# Substitutions in a minibinder against an Aeromonas simiae Dabb family protein

The surface this binder covers, on a Dabb family protein from Aeromonas simiae, is mostly helical and bordered by a strand, with leucines lying among charged and polar side chains. The binder has 65 residues and meets it with two helices. However plausible they seem, all structures and binding effects here are computed, and none is measured.

Target sequence: MIRQILLIEFAPATQSAEVAALRSAFLALPRQVPGVLSVECGIGDRPQEQGFSHSVLLTFADEAARLRCLNHPDRLALEAQLSRCTSRLAVFDYTLYPDDRVGTEQGG

Starting binder: MSSEEERRRELEEMFADVVYRIGELAERLEEMEKSGGFNPKERASILILLKMQISRAGRILEALQ

Computed backbone of the complex, before any changes:
């Protein structure tokens, strides 16, 4: 599996409707692009202190899925929208191996 | 015909699309400077998009090796 993290600082004049539209566009990607397994959107607890206020975490099945997503018209359109209201953007991709993860499952 | 040949062709098409988008973004930067209007927000937006496309081009080239 491949993960992509976006950390977003929105420009001060960005409207809440613009943020909501971007959130909806990111959350729609798993239905639009085969192999996008999940998308998670987060709001930072202390955005003023860290400079980044929002996060997006995407999970792709494999490299082909990531490339398909990155070149998909819906992804390109949302990137254009994001670029117009972002003052700072950090992007970090990594492969998630089984040994890089520990989980504790407690049955209900 | 092999599925490897088909996949290579798809990667080459993606690469061509990325190169085309980089060219369009470069033209937007040139046109903005030519028109004499300094717009730091639009310039920053185009630079963000260029960085993303350049990174994407690199990923496609790696997949073609």
């Amino acid at each position: 599996m491949i993960r992509q993290i976006l950390l977003i600082e929105f420009a001060p004049a960005t409207q809440s409707a613009e943020v909501a539209a971007l959130r909806s566009a990111f959350l729609a990607l798993p239905r639009q692009v085969p192999g996008v397994l999940s998308v998670e959107c987060g709001i930072g607890d202390r955005p003023q202190e860290q400079g980044f206020s929002h996060s997006v975490l995407l999970t792709f099945a494999d490299e082909a899925a990531r490339l398909r997503c990155l070149n998909h018209p819906d992804r390109l359109a949302l990137e254009a929208q994001l670029s117009r209201c972002t003052s700072r953007l950090a992007v970090f991709d990594y492969t998630l191996y089984p040994d890089d993860r520990v989980g504790t499952e407690q049955g209900g | 015909m092999s599925s490897e040949e088909e996949r290579r062709r798809e990667l080459e098409e993606m690469f061509a699309d990325v190169v085309y988008r980089i060219g369009e973004l470069a033209e937007r930067l040139e046109e903005m400077e030519k028109s004499g209007g300094f717009n730091p927000k639009e310039r920053a937006s185009i630079l963000i998009l260029l960085k993303m496309q350049i990174s994407r081009a690199g990923r496609i080239l790696e997949a073609l090796q």

On the binder's first helix, Met14 rests against target Leu67 and Asn71, and Arg21 hydrogen-bonds to that asparagine. On its second, Ser45, Ile48 and Leu49 gather around target Ser83, while Arg56 and Arg59 form salt bridges with target Glu79 and Asp93, respectively. Each mutant is made from the current lead, the best binder so far.

## Alanine 44 to histidine

The alanine 44 to histidine mutant looks like an improvement in predicted binding. Alanine has no lasting contact, whereas histidine reaches target Ser87 and hydrogen-bonds to the backbone there and at Thr86. This added anchor probably explains the gain, and His44 is carried forward.

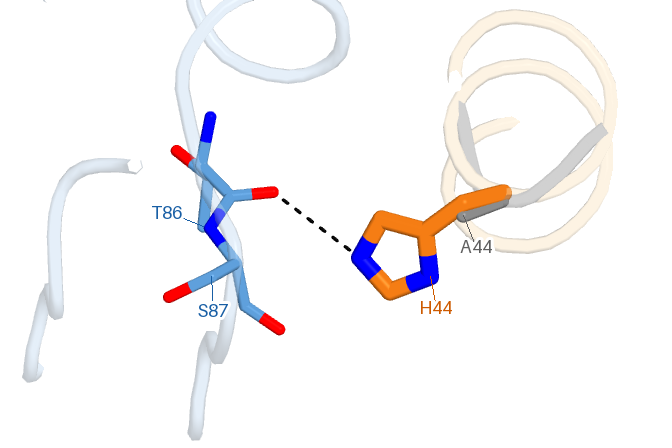
Alanine 44 to histidine, with the old side chain gray, the new one orange, and target Thr86 and Ser87 blue. These views use one predicted model apiece and draw its polar contacts as dashes; only those that persist from model to model count as bonds in the text.

## Alanine 63 to asparagine

The alanine 63 to asparagine variant's predicted binding parallels the current lead's. Alanine grazes target Glu63 and Leu67; asparagine settles against both and hydrogen-bonds to the glutamate. That bond may only repay the cost of shedding water. Alanine stays.

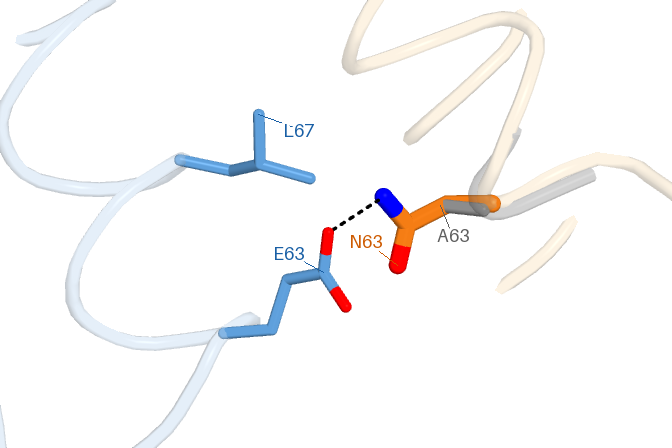
Alanine 63 to asparagine, beside target Glu63 and Leu67.

## Methionine 52 to leucine

For methionine 52 to leucine, the computed verdict is unfavorable. Leucine keeps the contact with target Glu79 and adds Leu89, but binder Met14, Leu49 and Arg59 lose their packing against target Leu67, Glu79 and Asp93, respectively. The branched side chain may shift how the binder sits, and it is not kept.

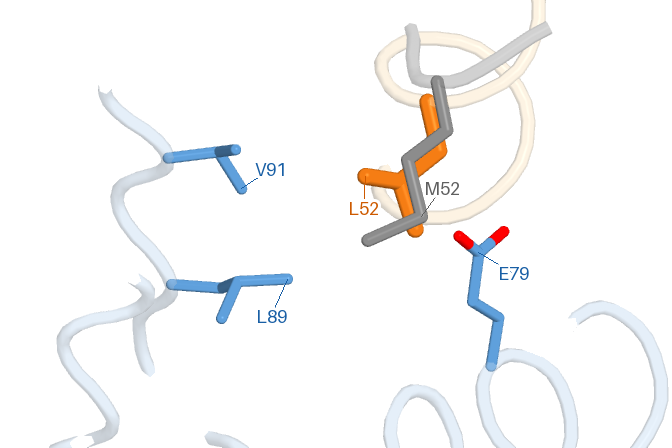
Methionine 52 to leucine, with target Glu79, Leu89 and Val91.

## Glutamate 31 to alanine

Engineered into the current lead, glutamate 31 to alanine preserves predicted binding. Neither side chain engages the target from this spot on the first helix, and the lead is unchanged.

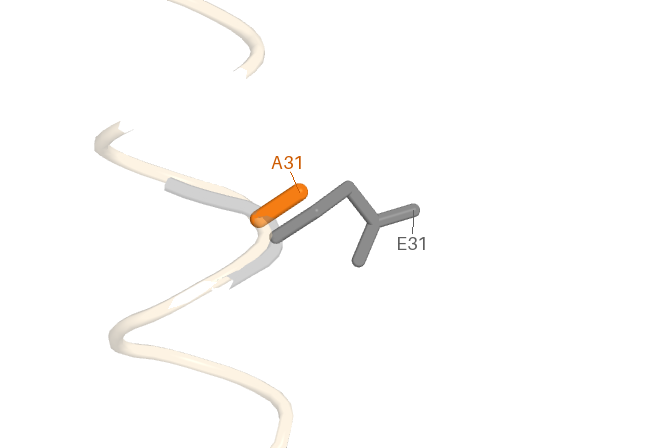
Glutamate 31 to alanine, with no target residue near enough to draw.

## Lysine 41 to serine, serine 45 to alanine, methionine 52 to arginine

This triple mutant honestly looks like a large step backward in the prediction. In the lead, Lys41 brushes target Arg84, Ser45 hydrogen-bonds to target Ser83, and Met52 lies against target Glu79. The mutant cannot be placed reliably, so its contacts are unknown. Losing the hydroxyl or crowding in a charge could hurt, but neither effect is isolated.

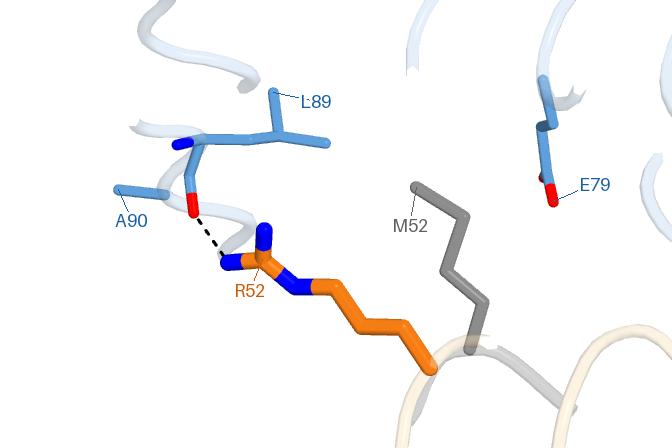
Methionine 52 to arginine, with target Glu79, Leu89 and Ala90.

## Leucine 49 to threonine, arginine 56 to leucine, isoleucine 60 to asparagine

In modelled binding, this variant falls far below the current lead. Binder Thr49 trades packing against target Glu79 and Ser83 for a hydrogen bond to that serine. Binder Leu56 still touches target Leu70 and Asn71, but lacks arginine's salt bridge and its hydrogen bond to the Leu70 backbone. Binder Asn60 only skims target Leu67, where isoleucine sat firmly. Any of these losses could contribute.

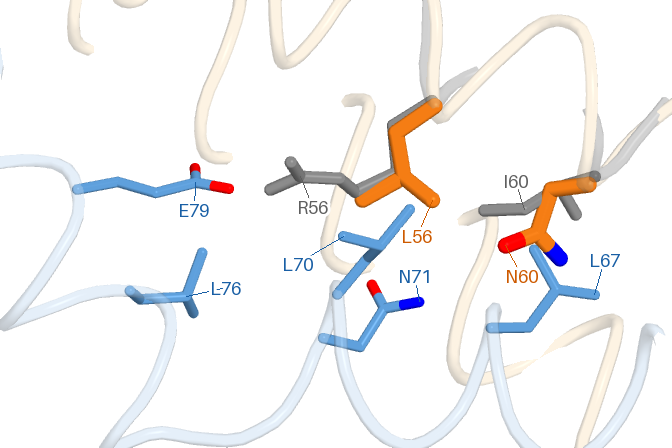
Arginine 56 to leucine and isoleucine 60 to asparagine, with target Leu67, Leu70, Asn71, Leu76 and Glu79.

## Leucine 11 to methionine, glutamine 53 to glutamate, isoleucine 60 to alanine

For these three substitutions, the predicted verdict is strongly unfavorable. Binder Leu11 and Gln53 had only glancing contacts, while Ile60 leaned on target Leu67. No dependable bound arrangement emerges for the mutant. Alanine may leave that leucine uncovered, and the new glutamate may repel target Glu79.

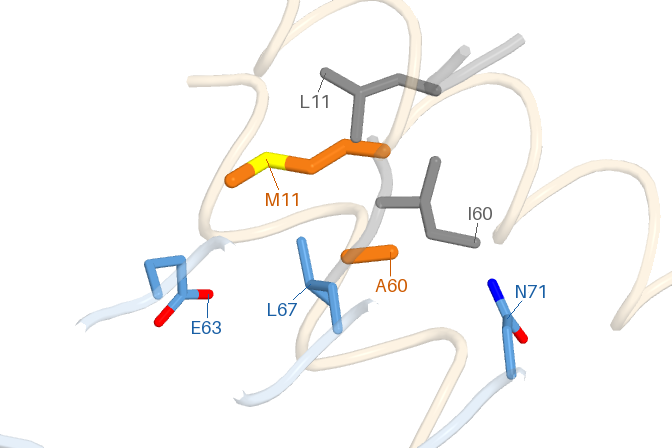
Leucine 11 to methionine and isoleucine 60 to alanine, with target Glu63, Leu67 and Asn71.

## Serine 45 to proline

Built into the current lead, serine 45 to proline greatly loosens predicted binding and leaves the binder's placement uncertain. Proline lacks the hydroxyl that bonds to target Ser83, as well as the backbone amide hydrogen a helix relies on. It may therefore cost both a contact and the shape of the second helix.

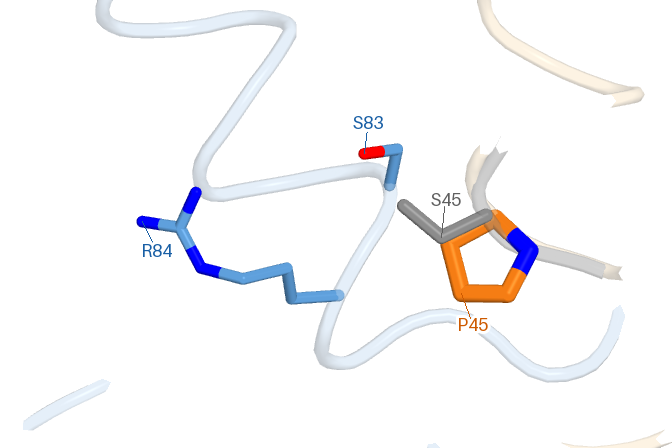
Serine 45 to proline, laid onto the earlier design's pose, with target Ser83 and Arg84.

## Methionine 14 to isoleucine, leucine 49 to methionine, arginine 56 to asparagine

This mutant looks like a major setback for computed binding. The original residues together cover target Leu67, Leu70, Asn71, Glu79 and Ser83, so much of the interface is altered at once. Without a trustworthy model of the new complex, the loss cannot be traced to one substitution.

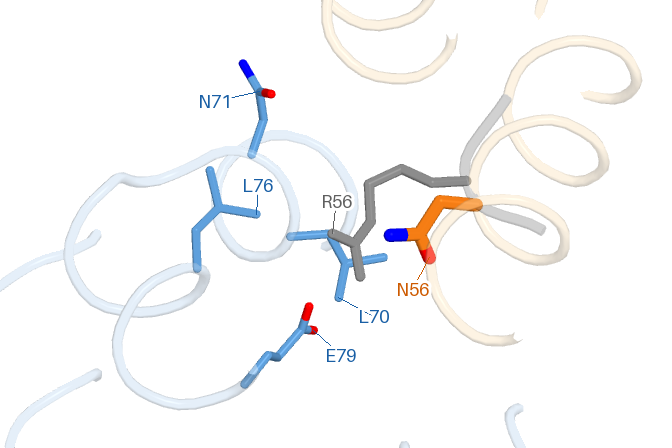
Arginine 56 to asparagine, with target Leu70, Asn71, Leu76 and Glu79.

## Leucine 11 to arginine, arginine 21 to leucine, arginine 56 to histidine

This variant is predicted to underperform the current lead by a wide margin. Binder Arg11 gains packing against target Leu67, but Leu21 gives up arginine's contacts with target Asn71 and Leu76. Binder His56 stays against target Leu70 and replaces the Glu79 salt bridge with a hydrogen bond. New contacts elsewhere apparently fail to compensate, and the lead still carries only His44 as a change.

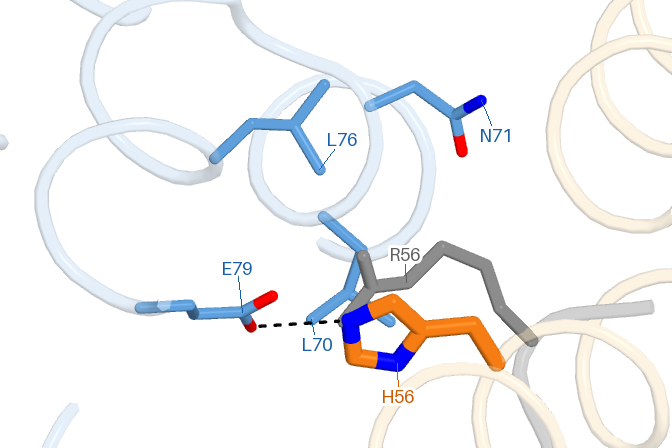
Arginine 56 to histidine, with target Leu70, Asn71, Leu76 and Glu79.

## Arginine 56 to leucine

For arginine 56 to leucine alone, the predicted verdict is strongly favorable. Arginine's hydrogen bond, salt bridge and contact with target Asn71 disappear, leaving leucine against target Leu70. A plausible reading is that a nonpolar side chain covers this spot without the cost of burying a charge, one that lay near target Arg75 in the starting design.

Leu56 joins the lead. Its earlier poor showing alongside Thr49 and Asn60 now points to one or both of those companions.

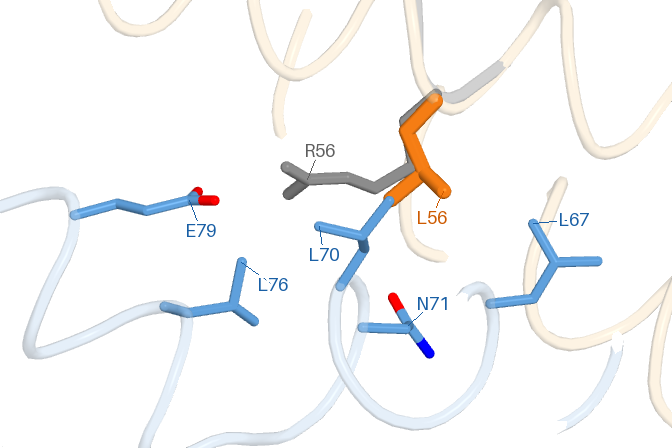
Arginine 56 to leucine, with target Leu67, Leu70, Asn71, Leu76 and Glu79.

## Leucine 49 to glutamate

Introduced into the current lead, leucine 49 to glutamate sharply weakens modelled binding. Leucine lies against target Glu79 and Ser83, whereas glutamate touches only target Ala80. A carboxylate is probably ill suited to a packed site beside another acid, and leucine stays.

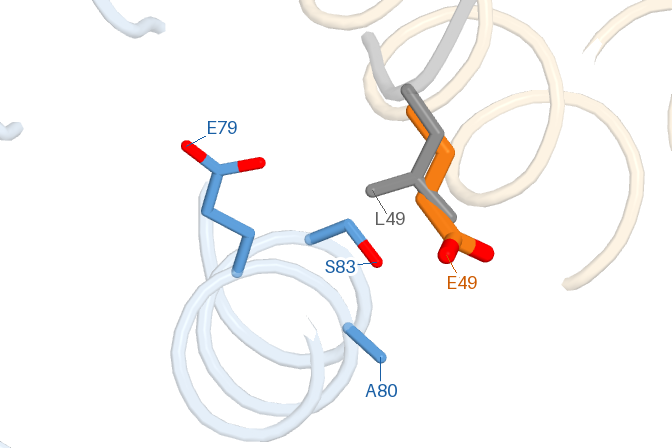
Leucine 49 to glutamate, with target Glu79, Ala80 and Ser83.

## Lysine 34 to asparagine

Honestly, the lysine 34 to asparagine mutant looks like a wash in the prediction. Neither residue makes a persistent contact with the target, and the substitution is not kept.

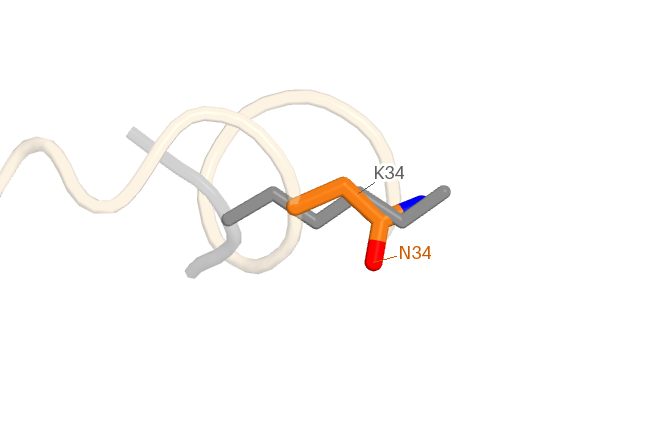
Lysine 34 to asparagine, with no target residue close enough to show.

## Methionine 14 to isoleucine

The methionine 14 to isoleucine variant trails the current lead badly in predicted binding. Both residues touch target Leu67 and Asn71. Elsewhere, binder Ile60 gains contact with target Leu67 and binder Ile48 loses target Thr86. These shifts do not readily explain so large a drop. Methionine stays.

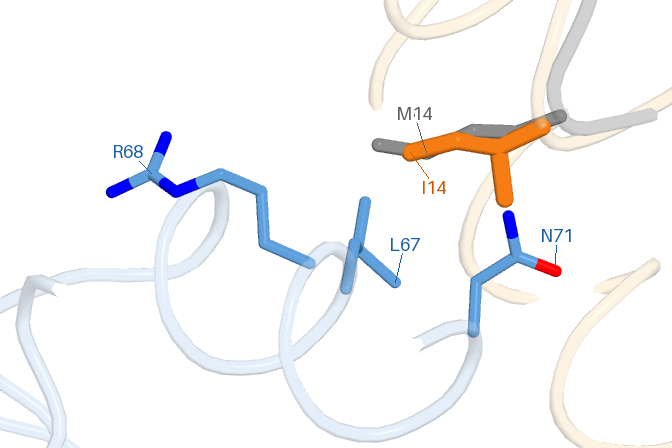
Methionine 14 to isoleucine, with target Leu67, Arg68 and Asn71.

## Histidine 44 to methionine

For histidine 44 to methionine, the computed verdict is unfavorable. The hydrogen bonds to the backbone of target Thr86 and Ser87 vanish, and methionine finds no stable contact. This suggests that histidine, which is retained, helps through its polar ring more than its size.

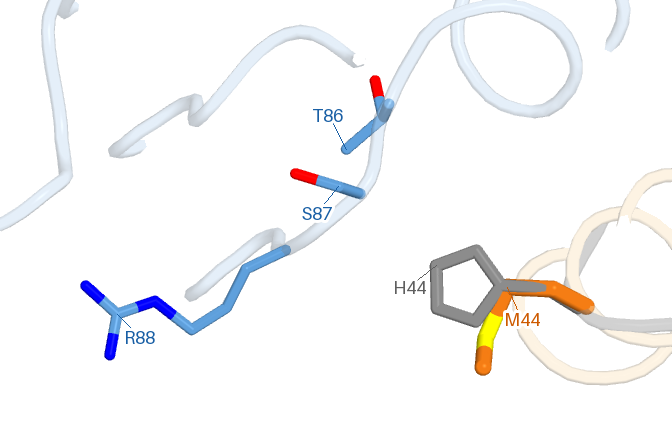
Histidine 44 to methionine, with target Thr86, Ser87 and Arg88.

## Lysine 51 to arginine

Placed in the current lead, lysine 51 to arginine leaves expected binding about the same. The charge is conserved and neither side chain holds on to the target. Lysine remains.

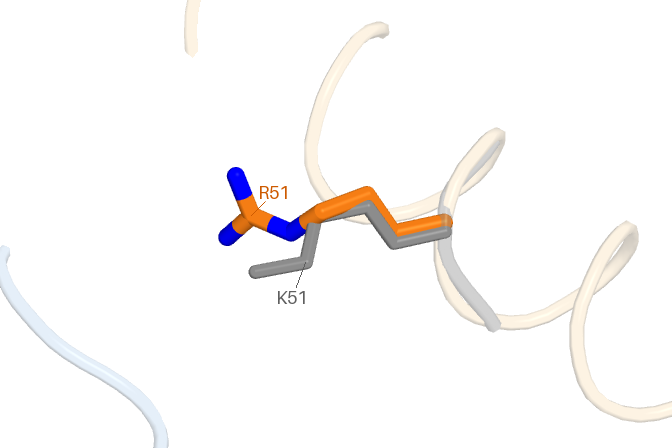
Lysine 51 to arginine, with no target residue within drawing range.

## Isoleucine 48 to methionine, methionine 52 to leucine, arginine 59 to aspartate

This triple mutant looks like an improvement in predicted binding. Binder Met48 keeps the contacts with target Ser83 and Thr86 and also reaches Leu89, while binder Leu52 stays against target Glu79. Binder Arg59 paired with target Asp93 but sat near the like-charged Arg66; aspartate instead forms a salt bridge with that arginine, though it lies close to target Glu63.

All three are carried forward, and none can take the credit alone. Leu52 was unfavorable in an earlier lead, so its cost is either outweighed or altered here.

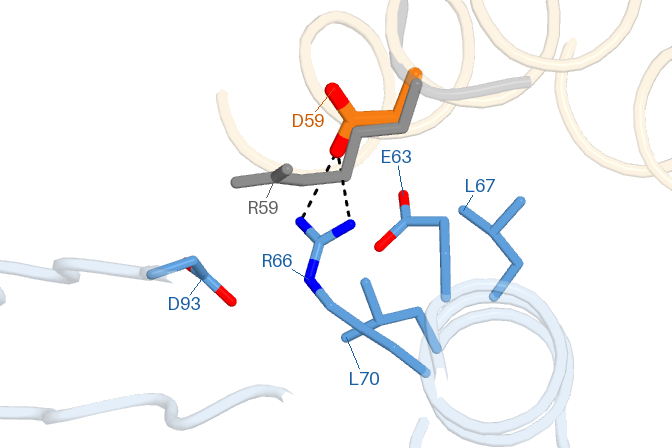
Arginine 59 to aspartate, with target Glu63, Arg66, Leu67, Leu70 and Asp93.

## Methionine 14 to isoleucine, lysine 51 to arginine, isoleucine 60 to valine

This variant's computed binding parallels the current lead's, and it is not adopted. Binder Ile14 still meets target Leu67 and Asn71, binder Val60 keeps isoleucine's contact with that leucine, and position 51 remains uninvolved. Ile14 was very costly alone, so its effect seems to depend on the surrounding sequence, for reasons the contacts do not reveal.

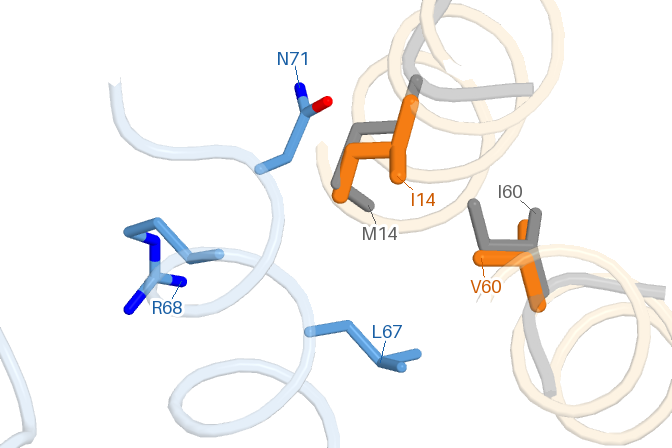
Methionine 14 to isoleucine and isoleucine 60 to valine, with target Leu67, Arg68 and Asn71.

## The final design and what the target wants

The best design overall carries alanine 44 to histidine, isoleucine 48 to methionine, methionine 52 to leucine, arginine 56 to leucine and arginine 59 to aspartate. It is predicted to bind far better than the starting design, with a confidently modelled interface.

Final binder: MSSEEERRRELEEMFADVVYRIGELAERLEEMEKSGGFNPKERHSILMLLKLQISLAGDILEALQ

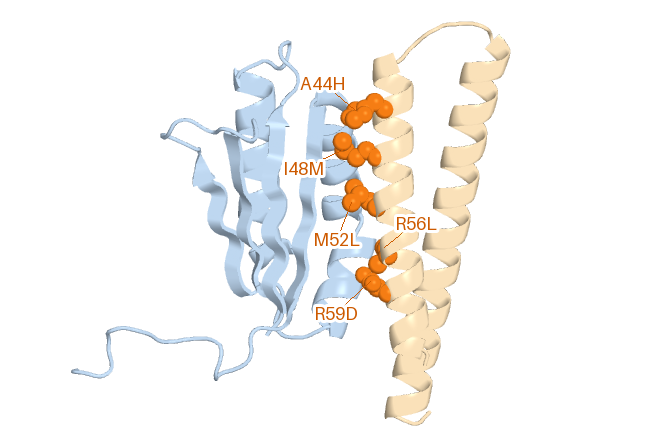
The whole final complex, with the target pale blue, the binder pale orange, and side chains that differ from the start as orange spheres.

The predictions favor a nonpolar stripe along the binder's second helix, at positions 48, 49, 52, 56 and 60. The clearest evidence is for Leu56 against target Leu70 and for Leu49 against target Glu79 and Ser83. At one end of the stripe they favor hydrogen bonding, from His44 to the target backbone and from Ser45 to target Ser83. Near the other, binder Asp59 pairs with target Arg66, although its benefit is seen only in combination. On the first helix, Met14 and Arg21 remain the safest partners for the region around target Asn71.

The predictions argue against proline at binder position 45, an acid at 49 and methionine at 44. They also suggest caution with alanine or asparagine at 60, both tried only in combinations that fared poorly. Substitutions at 31, 34 and 51, which lack steady contacts, make little predicted difference. Above all, a well-placed nonpolar side chain can be worth more to modelled binding on this surface than a salt bridge.